Engineer: The target is a type 11 methyltransferase from an unclassified Nostoc, and the site in question spans helices, strands and loops. The binder is a 70-residue minibinder.

Target sequence: MIAPSTPELEKAFSYYKWLQQQNSGNPDVGRELRALVRESGFTNIKASASYQCYEPLSEATEYLALLIEASAKVDGTVEKGWTDEQSLTAMSRALREWSQHPDGFFAQAWCEVVGWKR

Starting binder: NLSSKKNLVGKTYIIKKFLLELAKELDIVRIRVDDFGYKVRIILKSPKGTKIIDISPDSDDDDEITIKEN

Predicted starting complex, target first:
């Protein structure tokens, strides 16, 4: 959940999730936690969700900006034709400008599972 | 440290490894993961105590990535 939202901020967040998936990551693993805990032999499983507001924004935005900027070299995203340097720069700049926005808002869901042995 | 593929790629694998290898000794497991893949908190409870493992982009502590039993 972000505010104010812009096309370049939305692209930056989508690019981050897409990049995790290209690196065999699962950005949605929280949605699978209930099943993972059950399959490991736990019972009485309780699932819940909550939102965390990230303040200050700069910690999250700097991480994302640096990861996006590094992806050209680390993941070869420009060489592979997945993006271009201009798009990477625009996303990184949008994140850093947003971190300085006086009304900037970033909240993210947390998935939680508790499991117990009998 | 911010360009580490291990932190991005390993989240599901790390969680599954913790659950499968440590489940024999745990009475209670509590796992929190953000729905964006930014931070993971794993709380392990055993007869020997409670251990909290935080994995995040701003962590400088390598022990937070290593599986360690008390």
């Amino acid at each position: 959940m972000i505010a104010p939202s812009t096309p370049e901020l939305e692209k930056a967040f989508s690019y981050y999730k897409w990049l995790q998936q290209q690196n065999s990551g699962n950005p949605d693993v929280g949605r699978e936690l209930r099943a993972l805990v059950r399959e490991s032999g736990f019972t009485n499983i309780k699932a819940s969700a909550s939102y965390q507001c990230y303040e200050p924004l700069s910690e999250a935005t700097e991480y994302l900006a640096l990861l996006i900027e590094a992806s050209a070299k680390v993941d070869g995203t420009v060489e592979k034709g997945w993006t271009d340097e201009q798009s990477l720069t625009a996303m990184s700049r949008a994140l850093r400008e947003w971190s300085q926005h006086p009304d900037g808002f970033f909240a993210q869901a947390w998935c939680e599972v508790v499991g117990w042995k009998r | 440290n911010l360009s580490s593929k291990k932190n991005l790629v390993g989240k599901t694998y790390i969680i599954k490894k913790f659950l499968l290898e440590l489940a024999k000794e745990l009475d209670i497991v509590r796992i929190r993961v953000d729905d964006f893949g930014y931070k993971v908190r794993i709380i392990l409870k055993s007869p020997k105590g409670t251990k909290i493992i935080d994995i995040s982009p701003d962590s400088d502590d390598d022990d937070e990535i290593t599986i360690k039993e008390n």

Analyst: Every structure and outcome here is a computed prediction rather than a laboratory measurement. The starting design, our first incumbent, has no reliable placement on the target.

Engineer: Is the variant with N1S, I28V and K45E predicted to be a stronger or weaker binder than the incumbent?

Analyst: Neither, it is predicted to be about on par. The substitutions sit in the binder's opening loop, first strand and second strand, respectively. Its position remains uncertain, so there are no contacts to compare, and the starting design stays.

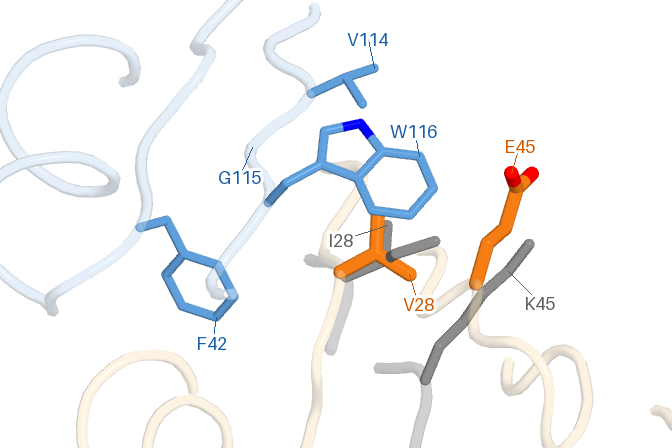
I28V and K45E are shown with target F42, V114, G115 and W116, with old side chains gray, new ones orange and target residues blue. These views use one predicted model apiece and draw its polar contacts as dashes; the text goes by what most predictions agree on, which may be fewer bonds.

Engineer: Is I31V, in the first strand, an upgrade?

Analyst: No, more of a predicted sidegrade. Trimming one carbon leaves the binder without a settled placement, and the substitution is dropped.

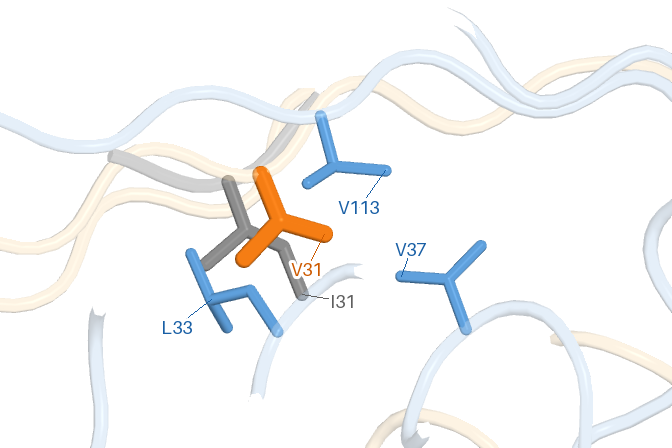
I31V is shown with target L33, V37 and V113.

Engineer: Claim: V33A, further along that strand, improves predicted binding. Agree or disagree?

Analyst: Agree, it is predicted to bind better and becomes the incumbent. The binder now has a defined pose, in which its A33 makes a backbone hydrogen bond with target C111, as paired strands do. Valine has the same backbone groups, so the likely advantage is size: a lone methyl may let the strands come close enough to pair.

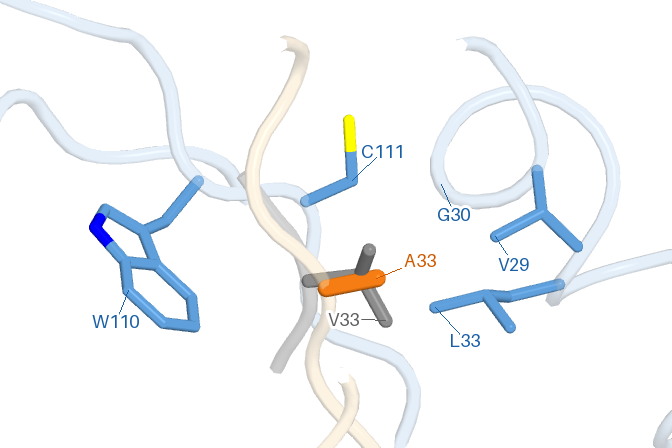
V33A is shown with target V29, G30, L33, W110 and C111.

Engineer: Does D27N, in the loop before that strand, make modelled binding stronger or weaker?

Analyst: Neither, the prediction is about level, so the incumbent stays. Both residues bond backbone to backbone with target K117, which probably makes the charge dispensable. Binder P57 gains contact with target Y63, to no clear benefit.

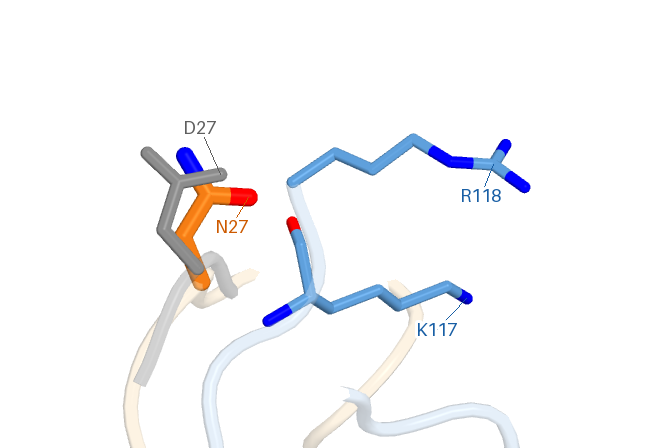
D27N is shown with target K117 and R118.

Engineer: Is the combination of A23M, G37V and P57I an upgrade?

Analyst: No, a large predicted downgrade, and it is discarded. In the incumbent, helix residue A23 rests against target F42 and bonds through its backbone to target K117. In the binder's loops, G37 uses its backbone to bond with target Y16 and P27, while P57 grazes target Y63. The variant has no dependable pose. Methionine may crowd the helix, or valine may restrict the loop, but the effects cannot be separated.

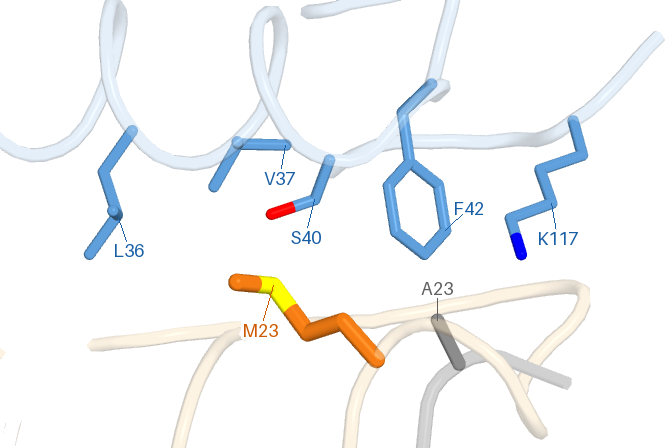
A23M is shown with target L36, V37, S40, F42 and K117.

Engineer: Claim: I28S, in the first strand, gives a better predicted binder. Agree or disagree?

Analyst: Agree, it is expected to bind better, and S28 is carried forward. Serine lies against target W116 just as isoleucine does. Meanwhile binder A23, V29 and I31 lose their packing with target F42, G115 and V113, respectively. The contacts do not explain this gain, though a large hydrophobic side chain seems unnecessary here.

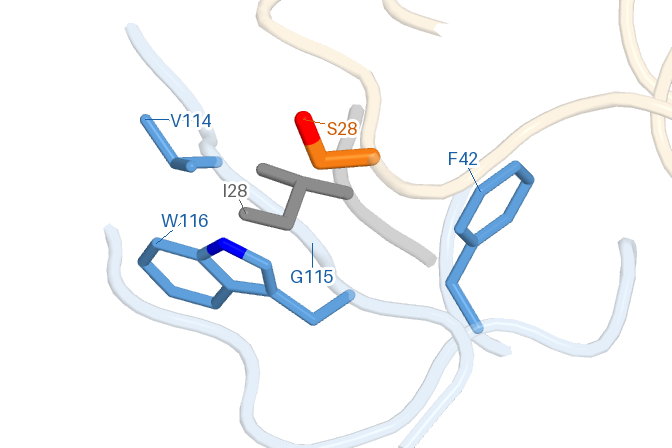
I28S is shown with target F42, V114, G115 and W116.

Engineer: Is the T12Q, R32N and G37A variant expected to bind more strongly or more weakly?

Analyst: More weakly, by the prediction, so the incumbent holds. On the binder's helix, T12 hydrogen-bonds to target N26 and E32 and touches target L36, whereas glutamine only packs against target N26 and V29. Binder A37 touches target P27 but lacks glycine's backbone bonds. Binder N32 keeps arginine's packing with target W110 and E112 and hydrogen-bonds to the latter. The lost bonds plausibly outweigh the gains, which include contacts with target Y54 and L67.

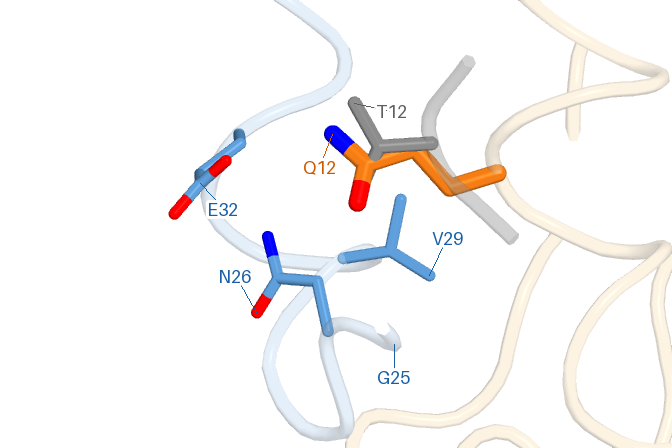
T12Q is shown with target G25, N26, V29 and E32, with the old binder laid onto the new pose.

Engineer: Is K11M with I31V and G37A an upgrade?

Analyst: No, a predicted downgrade, and it is not kept. At binder helix position 11, methionine gives up lysine's contact with target S24. Binder V31 keeps its backbone bond with target V113 and packs against target V37 as well as L33. Binder A37 again lacks the bonds to target Y16 and P27. That recurring loss suggests glycine suits this loop, perhaps because it can adopt backbone angles other residues resist.

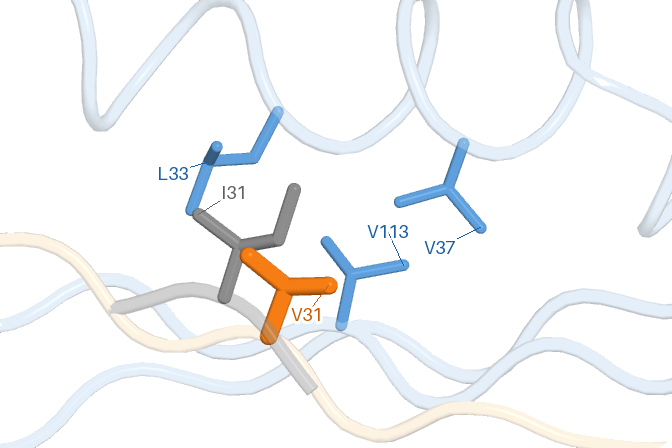
I31V is shown with target L33, V37 and V113.

Engineer: Claim: D35G, in the loop after the first strand, improves modelled binding. Agree or disagree?

Analyst: Disagree; it is predicted to bind far worse, so aspartate stays. Binder D35 forms a salt bridge with target R31 and both packs against and shares a backbone bond with target A109, despite the like charge of target D28 nearby. With glycine, the binder can no longer be placed reliably. Losing the charge pair and loosening the backbone may both contribute.

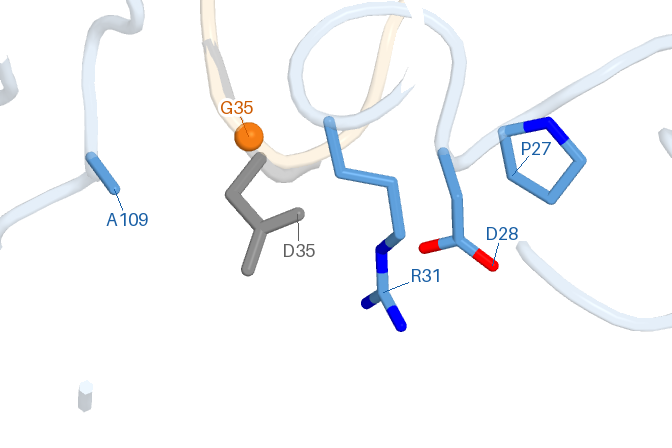
D35G is shown with target P27, D28, R31 and A109.

Engineer: Do T12Q, L19S and K39W make a stronger or weaker predicted binder?

Analyst: A weaker one in the prediction, and the incumbent remains. Binder Q12 only brushes target N26, without threonine's hydrogen bonds. Further along the helix, L19 packs against target V37 and S40, while serine hardly reaches target L36 and S40. In the second strand, tryptophan meets target W110 as lysine does. A looser hold by the helix is the likely cost.

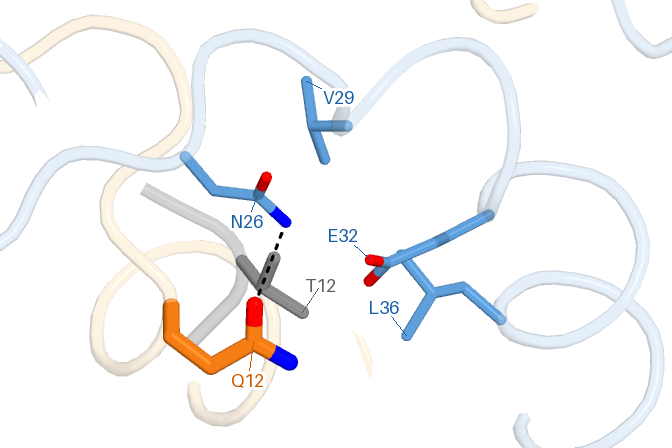
T12Q is shown with target N26, V29, E32 and L36.

Engineer: Is the L2V, R32Y and G37I variant an upgrade?

Analyst: No, a severe predicted downgrade, and it is set aside. The incumbent's L2 contacts target L66, its R32 lies against target W110 and E112, and its G37 bonds to target Y16 and P27. The variant has no trustworthy pose. A branched residue replacing the loop glycine is again a suspect, though either other substitution could matter.

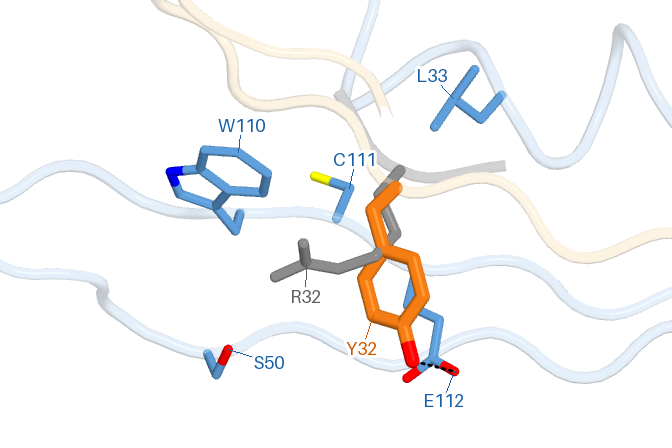
R32Y is shown with target L33, S50, W110, C111 and E112.

Engineer: Claim: K11I, T12N and L44Y together beat the incumbent in predicted binding. Agree or disagree?

Analyst: Agree, modelled binding is better, and all three are carried forward. Where binder K11 only touches target S24, isoleucine makes a backbone bond with it and packs against target G25 and N26. Binder N12 preserves threonine's hydrogen bonds to target N26 and E32, which suggests that short polar side chains fit where glutamine is too long. Binder position 44, in the second strand, has no steady target contact either way. The helix also gains packing with target L36, E39 and F42, although some other contacts go. No substitution can take sole credit.

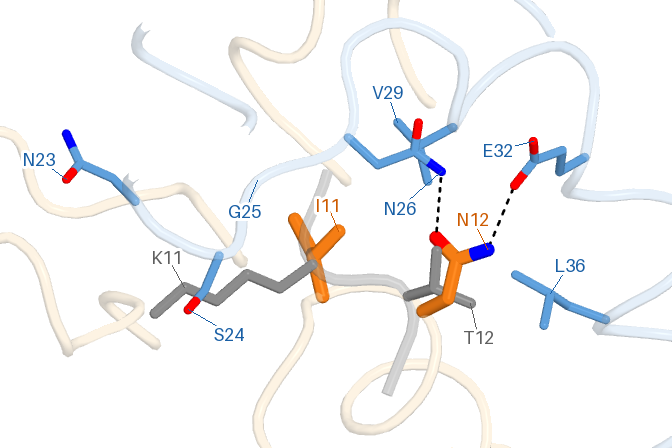
T12N and K11I are shown with target S24, G25, N26, E32 and L36.

Engineer: Is the K6N variant stronger or weaker in predicted binding?

Analyst: Neither, it is modelled as about equal and is not adopted. Neither lysine nor asparagine at this binder loop position keeps up a contact with the target.

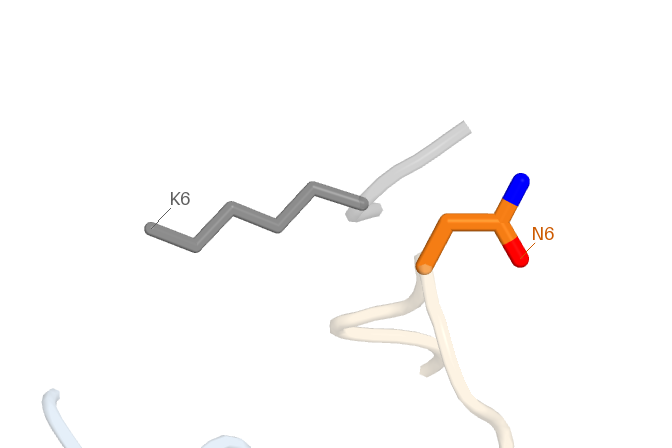
K6N is shown with the old binder laid onto the new pose and no target residue close enough to draw.

Engineer: Is Y38D, just before the second strand, an upgrade?

Analyst: No, a sidegrade in the prediction, so tyrosine stays. Aspartate exchanges the ring's packing against target Y63 for hydrogen bonds to target Y16 and Q20. Binder D35 also gains packing with target A109 but loses bonds to target G30 and Q108. The trades appear to cancel.

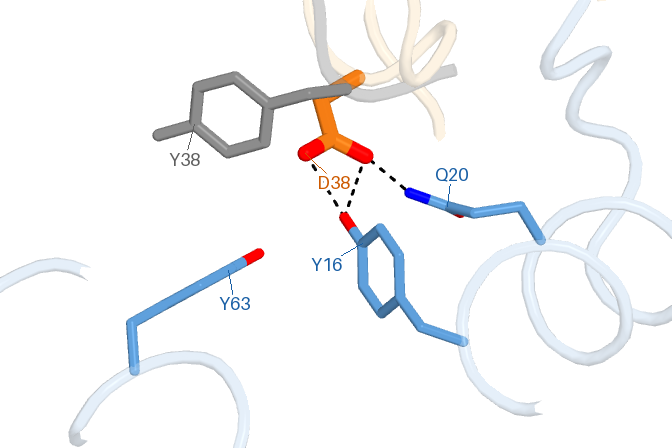
Y38D is shown with target Y16, Q20 and Y63.

Engineer: Claim: the I31V, F36L and K39L variant is a better predicted binder. Agree or disagree?

Analyst: Agree, it is computed to bind better and becomes the incumbent. Binder V31 keeps its backbone bond to target V113 and its contact with target L33, while shifting other packing from target V113 to V37. In the loop, binder L36 retains phenylalanine's contacts with target F13, Y16, K17, F106 and Q108, but not those with target L64 and P27. Binder L39 packs against target W110, which lysine only skims, and binder D34 gains a hydrogen bond to target Q108. Leucine against the indole ring is a plausible benefit, but it is not isolated here.

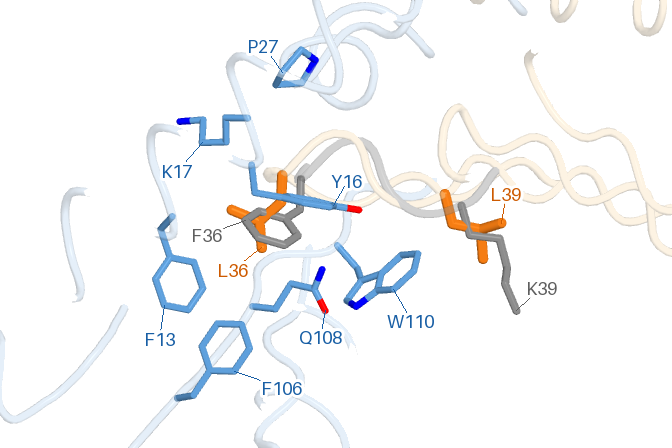
F36L and K39L are shown with target F13, Y16, K17, F106, Q108 and W110.

Engineer: With L8M, V29N and A33E, is expected binding stronger or weaker?

Analyst: Far weaker, the prediction says, and none is kept. The incumbent's loop residue L8 just reaches target S24. Its V29 and A33 pack against target F42 and L33 and make backbone bonds with target G115 and C111. The variant loses any definite placement, probably because polar or charged groups are costly to bury against those hydrophobic residues. Glutamate may also be too large for alanine's space.

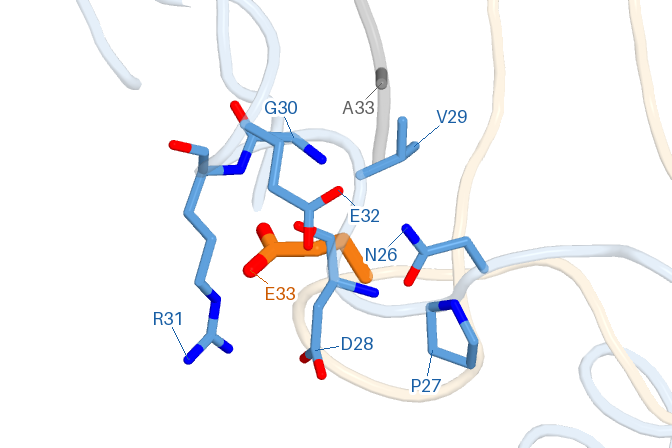
A33E is shown with target N26 through E32, with the variant laid onto the earlier design's pose.

Engineer: Is Y38Q an upgrade?

Analyst: No, a predicted sidegrade, leaving the incumbent in place. Glutamine keeps tyrosine's packing with target Y16 and Y63 and adds a hydrogen bond to target Q108, while binder L36 loses contact with that same residue. An extra hydrogen bond need not improve a design.

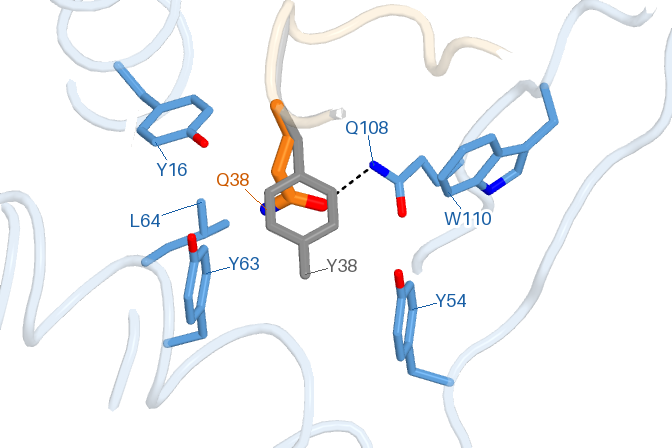
Y38Q is shown with target Y16, Y54, Y63, L64, Q108 and W110.

Engineer: Claim: A23Y, K24E and L36V improve predicted binding. Agree or disagree?

Analyst: Disagree; the variant is predicted to bind far worse and is rejected. On the helix, Y23 keeps alanine's contacts and adds target G41, while E24 makes a backbone bond to target K117, which lysine only grazes. In the loop, however, V36 touches target Y16 and Q108 but loses leucine's reach to target F13, K17 and F106. Binder D34 also loses its hold on target Q108. An underfilled aromatic pocket is a likely cause, despite new contacts elsewhere, though the helix substitutions may contribute.

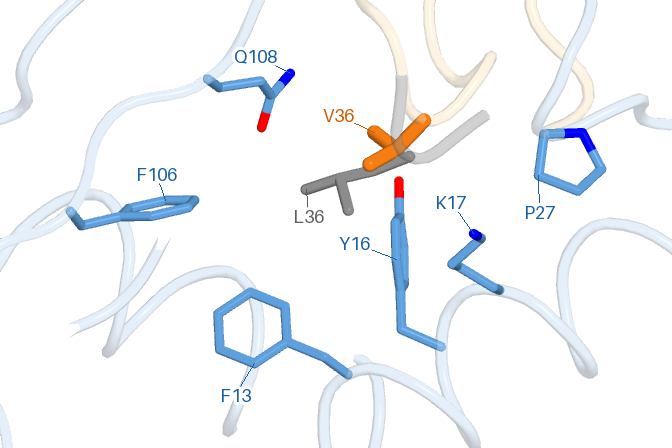
L36V is shown with target F13, Y16, K17, P27, F106 and Q108.

Engineer: Which design comes out best overall?

Analyst: The one carrying K11I, T12N, I28S, I31V, V33A, F36L, K39L and L44Y. It has a confidently modelled interface and is predicted to bind far better than the start.

Final binder: NLSSKKNLVGINYIIKKFLLELAKELDSVRVRADDLGYLVRIIYKSPKGTKIIDISPDSDDDDEITIKEN

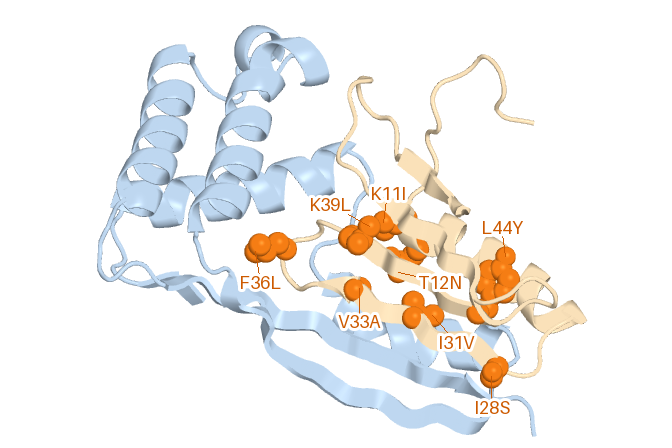
The final complex is shown with the target pale blue, the binder pale orange and the side chains that differ from the start as orange spheres.

Engineer: What does this target want from a binder?

Analyst: The predictions favor a strand that extends the target's sheet, with binder positions 27, 29, 31, 33 and 35 pairing with the backbones of target K117, G115, V113, C111 and A109. Along it, they favor modest hydrophobic residues at binder 29 and 31, serine at 28, alanine at 33 and aspartate at 35. Those last three have the clearest support, since each is compared in a single substitution. Binder R30 and R32 add salt bridges to target E112.

Beyond the strand, the favored design puts L36 into the pocket around target F13, Y16 and F106, and L39 against target W110. Its helix sets I11 against target G25 and N26, offers a short polar side chain at 12 to target N26 and E32, and lays hydrophobic I15 and L19 along target L36, V37 and S40. Binder positions 6, 27 and 38 tolerate the substitutions tried.

The predictions argue against glycine at binder 35. With less certainty, because these changes come in combinations, they also disfavor replacing binder G37, putting glutamine at 12, shortening the leucines at 19 or 36, and burying polar or charged side chains at 29 and 33.